User: The target is an antitoxin from Brevibacterium: MTGSDSSRDDYSAGRRRSRRNSPNFDRENIREELARILQRAQAVASTPRDDFVAGAPSYDVASMVIIRLASLTERAEFAPWLDELTPMEVTAIRATRNIAAHAGYTAVNNEVFWNAVTVRVPEIIGRLLKH

The starting nanobody, numbered sequentially like the target, is: EVQLVESGGGLVQAGGSLRLFCAASGFTLSNYYMAWLRQAPGKRREWVALISNDGSTDYADSVKDRFTISRDNAKNTVSLQMNSLKPEDTAIYFCARLDGLDFGLWGQGTQVTVSS

Predicted starting complex, target first:
Amino acid sequence: MTGSDSSRDDYSAGRRRSRRNSPNFDRENIREELARILQRAQAVASTPRDDFVAGAPSYDVASMVIIRLASLTERAEFAPWLDELTPMEVTAIRATRNIAAHAGYTAVNNEVFWNAVTVRVPEIIGRLLKH
Amino acid sequence: EVQLVESGGGLVQAGGSLRLFCAASGFTLSNYYMAWLRQAPGKRREWVALISNDGSTDYADSVKDRFTISRDNAKNTVSLQMNSLKPEDTAIYFCARLDGLDFGLWGQGTQVTVSS
């Protein structure tokens, strides 16, 4: 029993005491969230475009996609991924979250919002997952 | 048909003020988030100020408390009041419309030069 206790104390104890949130754990959590956001964006894309209006279920899912992506860009552990985005993209993601949170677009804005969620989000997440 | 035209740029001494204007045509500005962005020589284009369709504003840290974005929906315009200007504010300033996750419509830009 001495070997397991000593070897755990030698390097796991030191790392555990000083690094409760290791970079590998944080990286895996970020990648899991990206995958969940992508899955929801793909689910919206599989619904009829003509149904995509404020109050529809697909619109609510699309709103949550943008809200979760924007919140992810604001986490401290996401900082290494920010280099894969331009400041312009980060600004646009966060502004779009604010629009979605106010519960609406005009019909012209609904076409833009649909494209953002079904085309642009998957493209952005694809880039992030290669990080 | 659809366009944004910036104006009001020029040469100003450090510490001075300047007001930029952006005229929108071919669409109703009140339905959109609008932004001012800038590009200094040799630098990437960066965000400066954002105004929502309901008038809420947000600013880059570098210009906060010095710049004020506003909109006049009746005139279909957005403006940027720039106070306490610094040489590092020298750039081409662009008005842009937010189209989802992209600033998809841009003006031609207006040059602002701040001399030390």

All structures and binding effects here come from computation, not measurement.

Is complex formation favoured or disfavoured by Tyr33→Val/Asp102→Ser in the binder?

Reply: Neither; predicted binding is about the same, so the starting design remains the baseline. In CDR1, Tyr33 packs against target Ala95, Asn98 and Ile99, while the smaller valine keeps only Ile99. In CDR3, serine gives up Asp102's salt bridge to target Arg120. Binder Asn31 gains packing on target Val108, which may offset these losses.

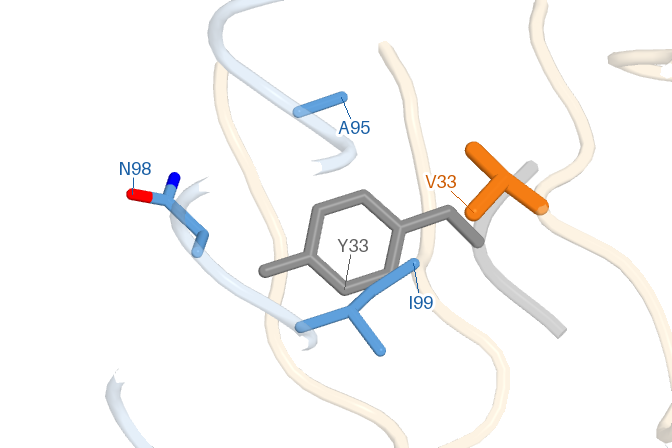
Tyr33→Val beside target Ala95, Asn98 and Ile99, with the old side chain gray, the new one orange and target residues blue. Dashes in these pictures mark polar contacts in a single prediction; only those that persist from model to model count as bonds in the text.

User: Is it a worse binder after Tyr32→Trp/Leu98→Trp?

Reply: Yes, it is predicted to bind worse. Tyr32 in CDR1 only grazes target Asn109, but Leu98 in CDR3 rests on the target's helical Ala92 and Ala95. Tryptophan may be too bulky there, though the variant has no reliable pose to check.

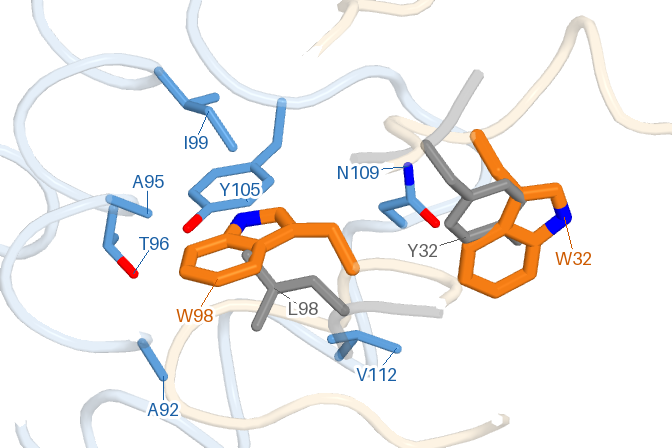
Leu98→Trp/Tyr32→Trp near target Ala92, Ala95 and Asn109.

User: Characterise the effect of Leu98→Met/Leu101→Val.

Reply: Unfavourable: modelled binding suffers. Leu101 in CDR3 nestles among target Ile66, Ile93, Thr96, Ala116 and Arg120. Valine may be too short to fill that largely hydrophobic site, and methionine is floppier than the leucine at 98. With the pose uncertain, both explanations are tentative.

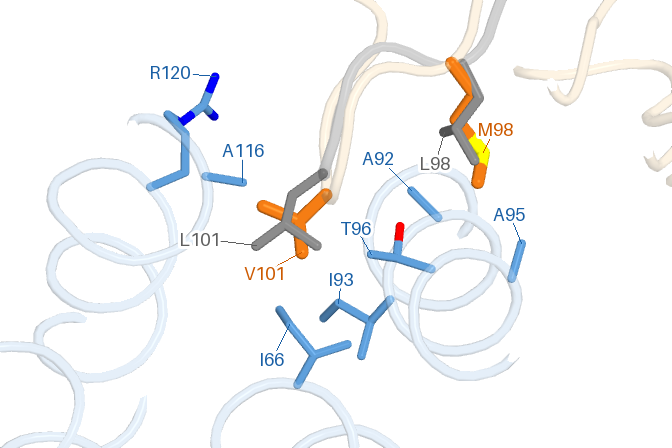
Leu101→Val/Leu98→Met with target Ile66, Ala92, Ile93 and Ala95.

User: Would the Tyr33→Lys/Leu98→Tyr variant outcompete the baseline?

Reply: No, it is predicted to lose by a wide margin, and its placement is unresolved. Both original side chains touch target Ala95. A charge and a large phenol ring plausibly suit that nonpolar patch poorly.

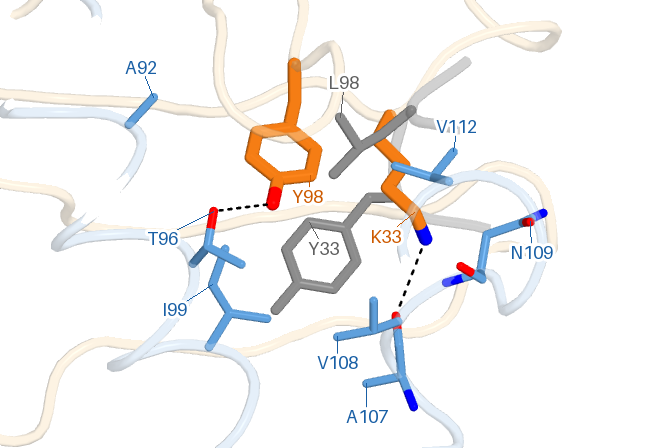
Tyr33→Lys/Leu98→Tyr near target Ala92, Thr96 and Ile99.

User: Is complex formation favoured by Leu98→Phe/Phe103→Tyr?

Reply: It is strongly disfavoured in the prediction, with no dependable pose. Phe103 in CDR3 lies against target Met88 and Thr91, where an added hydroxyl might lack a partner. Phenylalanine keeps position 98 hydrophobic, so any problem there is more likely one of shape.

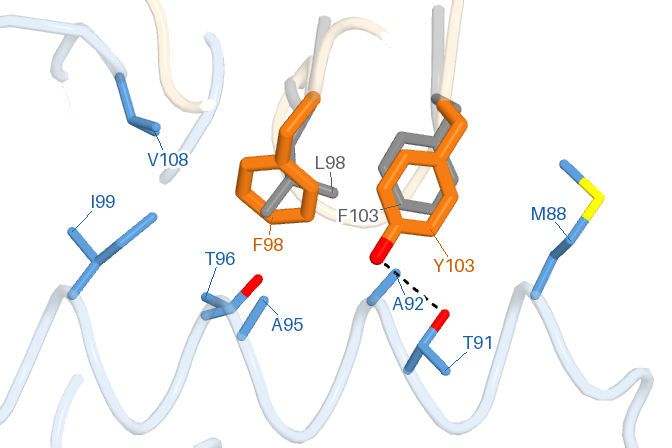
Leu98→Phe/Phe103→Tyr with target Met88, Thr91, Ala92 and Ala95.

User: Does Leu101→Tyr/Asp102→Trp make a worse binder?

Reply: Yes, far worse by prediction. No convincing pose emerges, but two large rings may crowd the site that Leu101 fits, and tryptophan cannot form a salt bridge with target Arg120.

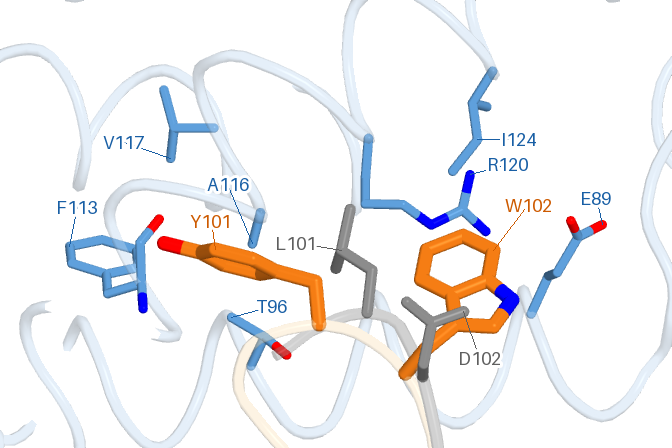
Leu101→Tyr/Asp102→Trp laid onto the earlier design's pose, near target Thr96, Ala116 and Arg120.

User: How would you characterise Leu101→Ala/Asp102→Gly?

Reply: Unfavourable: computed binding weakens and the pose becomes uncertain. Alanine probably leaves empty space by target Ile66 and Ile93, while glycine removes the charge facing target Arg120 and may loosen the loop.

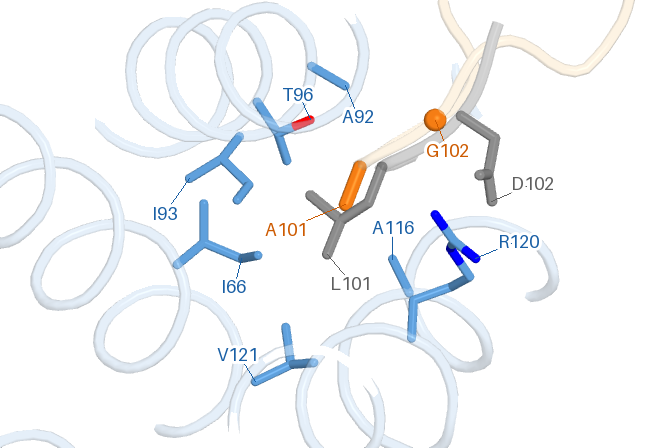
Leu101→Ala/Asp102→Gly with target Ile66, Ile93 and Arg120.

User: Would Tyr33→Leu/Leu101→Gly outcompete the baseline?

Reply: No, it is expected to lose badly, with no trustworthy pose. Leucine keeps position 33 hydrophobic near target Ile99, but glycine removes the whole side chain at 101. Losing that extensive packing is the likelier cause, though the two are not separated.

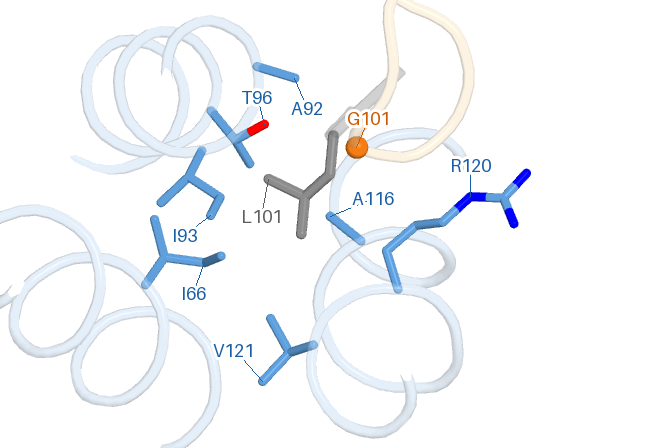
Leu101→Gly with target Ile66, Ile93, Thr96 and Ala116.

User: Does Leu50→Thr/Leu98→Asp favour or disfavour the complex?

Reply: It heavily disfavours the modelled complex, leaving no clear pose. Leu50 in CDR2 and Leu98 both contact target Ala95. Burying aspartate there would strip water from its charge, a plausible penalty.

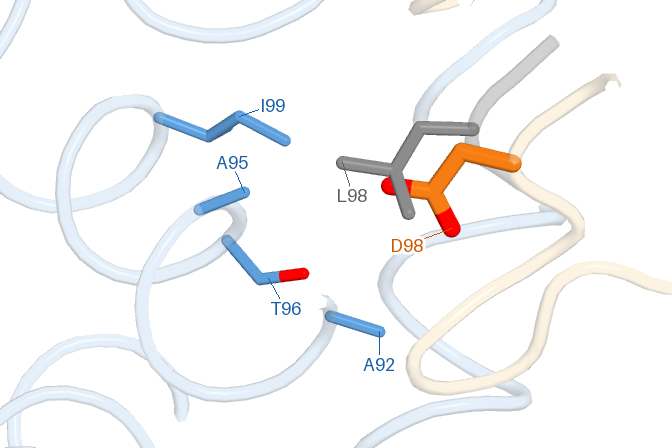
Leu98→Asp beside target Ala92, Ala95, Thr96 and Ile99.

User: Is the binder worse after Asp102→Gly/Phe103→Tyr?

Reply: Yes, weaker binding is predicted, without a settled pose. The salt bridge to target Arg120 goes, and a polar group is added near target Met88. Serine at 102 was tolerated without that bridge, so loop flexibility or the hydroxyl may matter more.

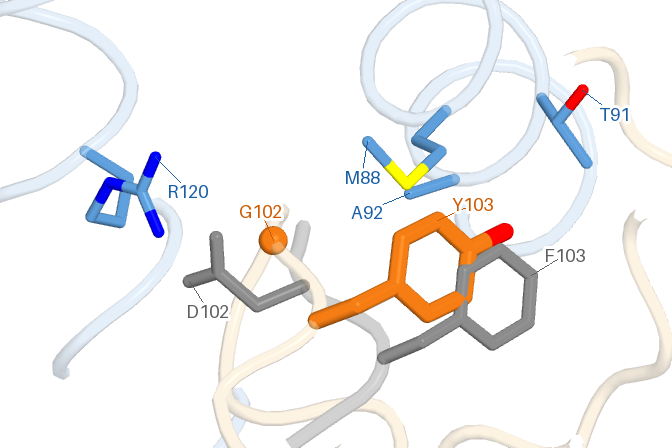
Phe103→Tyr/Asp102→Gly with target Met88, Thr91 and Arg120.

User: Characterise the effect of Leu50→Gly/Asp102→Glu.

Reply: Favourable: predicted binding improves, and this variant becomes the baseline. Gly50 gives up leucine's contact with target Ala95, Glu102 keeps the salt bridge to target Arg120, and the pose shifts. Less bulk at 50 and a longer acid at 102 may together let the binder settle differently.

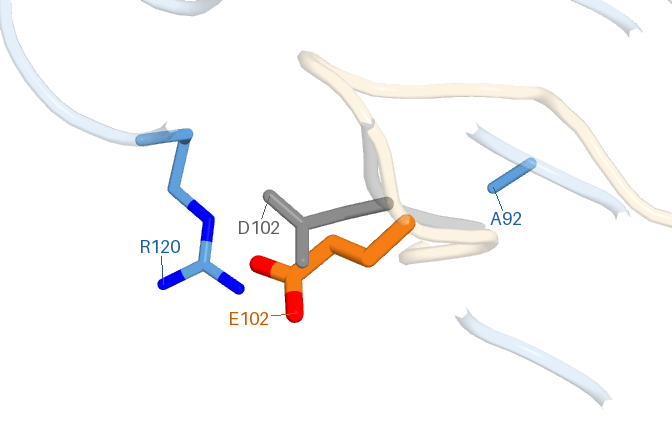
Asp102→Glu with target Ala92 and Arg120.

User: Would Asn53→Arg/Ser56→Asn outcompete this baseline?

Reply: No, it would plausibly lose, by prediction. In CDR2, Asn53 only brushes the target, while arginine hydrogen-bonds to the backbone of target Gly104. Asn56 skims target His102, where serine had no stable contact. These added contacts do not explain the decline.

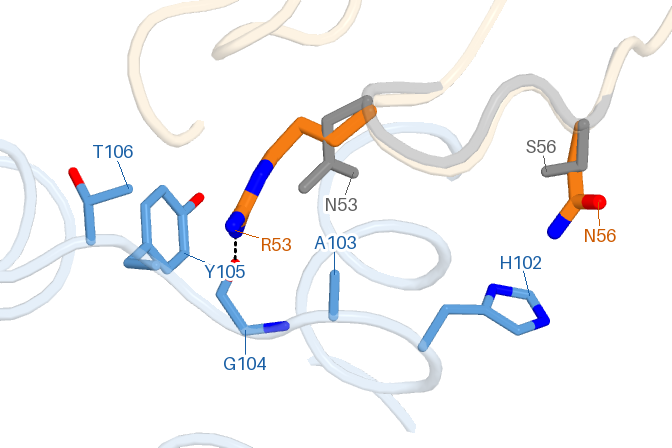
Asn53→Arg/Ser56→Asn near target His102 and Gly104, with the old binder laid onto the new pose.

User: Is complex formation favoured or disfavoured by Tyr32→Leu/Tyr33→Asn?

Reply: Favoured in the model, so both carry forward. Leu32 remains marginal, near target Asn109. Asn33 trades tyrosine's packing on target Ala95 and Ile99 for light contacts. Elsewhere, binder Trp47 gains target Ala95, binder Ser52 gains target Ile99, and binder Arg44 gains target Pro87. Removing a ring may let the framework and CDR2 approach more closely.

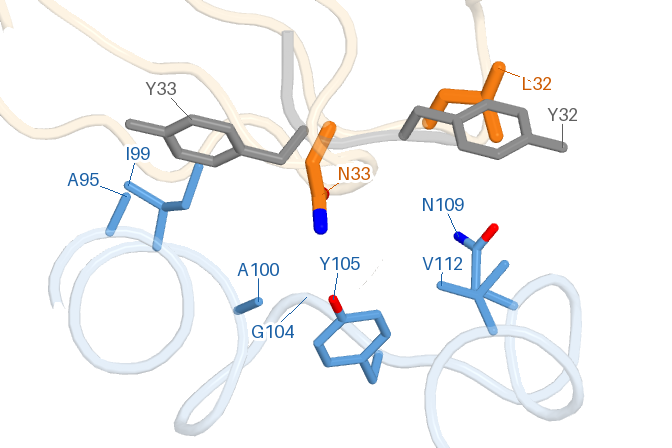
Tyr33→Asn/Tyr32→Leu with target Ala95, Ile99 and Asn109.

User: Is it a worse binder after Ser56→Asp/Asp58→Pro?

Reply: Yes, much worse in the prediction. In CDR2, Asp56 packs on target His102 and Ala103, more contact than serine made. Pro58 keeps target Ile99 but exchanges target Asn98 for His102. Binder Asn33 gains target Ile99, while framework Leu37 loses target Met88. Proline may distort the strand, pulling the framework out of position.

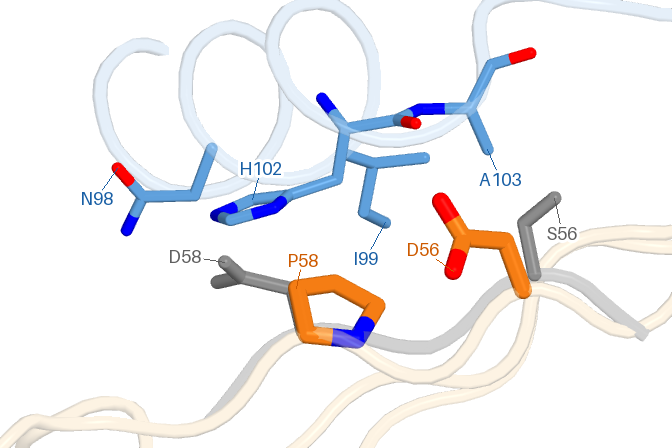
Asp58→Pro/Ser56→Asp near target Asn98, Ile99 and His102, with the old binder laid onto the new pose.

User: What is the effect of Asn33→Tyr/Glu102→Asp?

Reply: Unfavourable: computed binding suffers. Tyr33 regains target Ala95 and Asp102 still pairs with target Arg120, but the pose shifts. The binder loses Trp47's contact with target Ala95, Arg44's with target Pro87, and Asn31's backbone hydrogen bond to target Asn109. Tyr33 and Trp47 may compete for the same surface, though the shorter acid could also contribute.

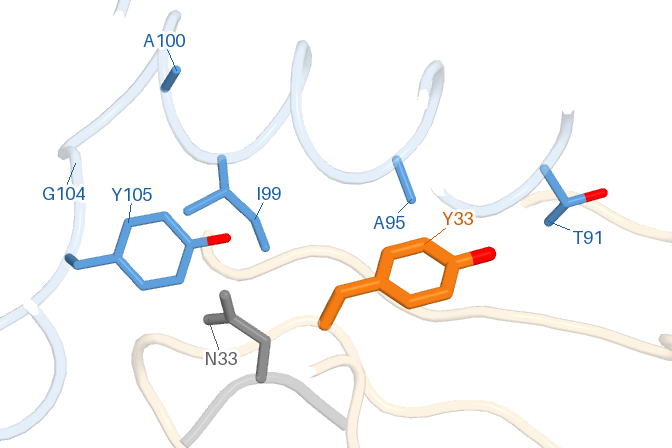
Asn33→Tyr with target Thr91, Ala95 and Ile99.

User: Would Leu32→Thr/Gly100→Pro outcompete the baseline?

Reply: Yes, the prediction suggests it would, making it the new baseline. Thr32 loses leucine's faint touch on target Asn109. In CDR3, Gly100 offered a backbone hydrogen bond to target Thr96, whereas proline packs against target Val108, Val112, Phe113 and Ala116. The backbone of binder Leu101 now bonds to Thr96, although binder Ser52 leaves target Ile99. Proline probably helps by filling a hydrophobic patch and stiffening the loop, but it is not tested alone.

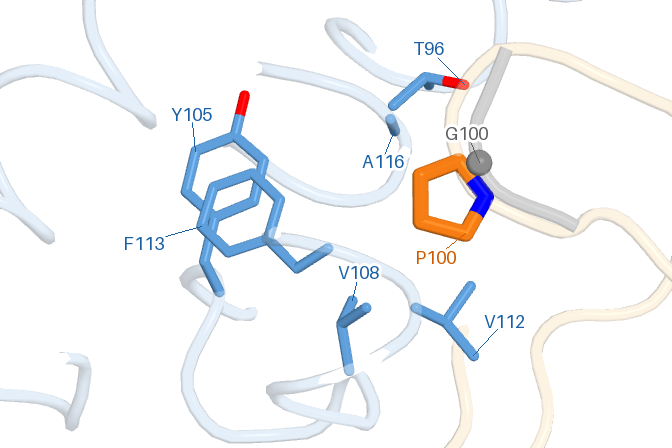
Gly100→Pro with target Thr96, Val108, Val112, Phe113 and Ala116.

User: Is the complex favoured or disfavoured by Gly50→Leu/Asn53→Ser?

Reply: Strongly disfavoured, according to the model. Leu50 manages only glancing contact with target Ala95 and Ile99, little more than glycine, while binder Trp47 loses its packing on both. Ser53 also loosens asparagine's hold on target Ala107. Leucine may obstruct the tryptophan in this pose.

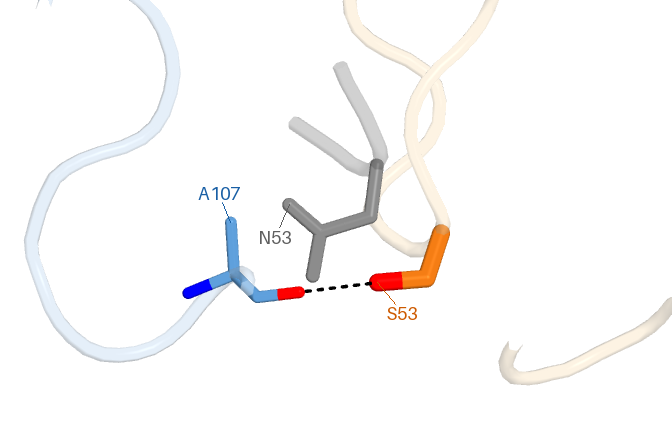
Asn53→Ser beside target Ala107.

User: Which design is best overall?

Reply: The one carrying Tyr32→Thr/Tyr33→Asn/Leu50→Gly/Gly100→Pro/Asp102→Glu, predicted to bind far better than the start, with a confidently modelled interface: EVQLVESGGGLVQAGGSLRLFCAASGFTLSNTNMAWLRQAPGKRREWVAGISNDGSTDYADSVKDRFTISRDNAKNTVSLQMNSLKPEDTAIYFCARLDPLEFGLWGQGTQVTVSS

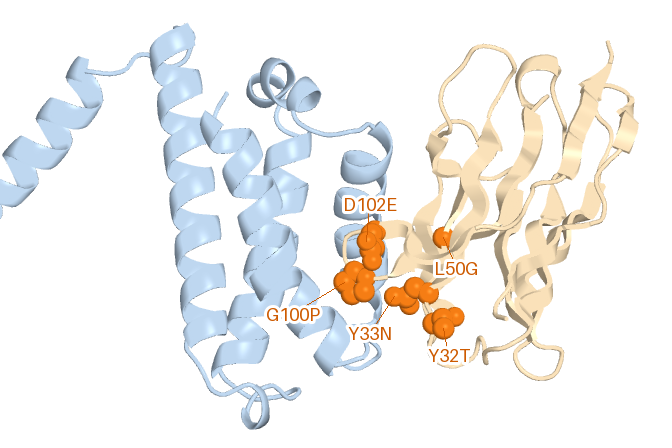
The final complex, with the target pale blue, the binder pale orange and side chains that differ from the start as orange spheres.

User: What does this target want from a binder?

Reply: The predictions favour compact hydrophobic side chains in CDR3: Leu98 on target Ala92, Ala95 and Ile99, Pro100 against target Val108, Val112, Phe113 and Ala116, and Leu101 by target Ile66 and Ile93. Beside them, Glu102 pairs with target Arg120. Binder Phe103, Leu37, Arg45 and Trp106 gather around target Met88. Small residues at binder positions 33 and 50 seem to leave room for Trp47 to lie along target Thr91, Ala95 and Ile99.

The predictions discourage replacing Leu98 or Leu101, adding a hydroxyl at 103, putting glycine at 102 or proline at 58, and restoring bulk at 33 or 50. Since every substitution comes in a pair, each individual preference is an inference.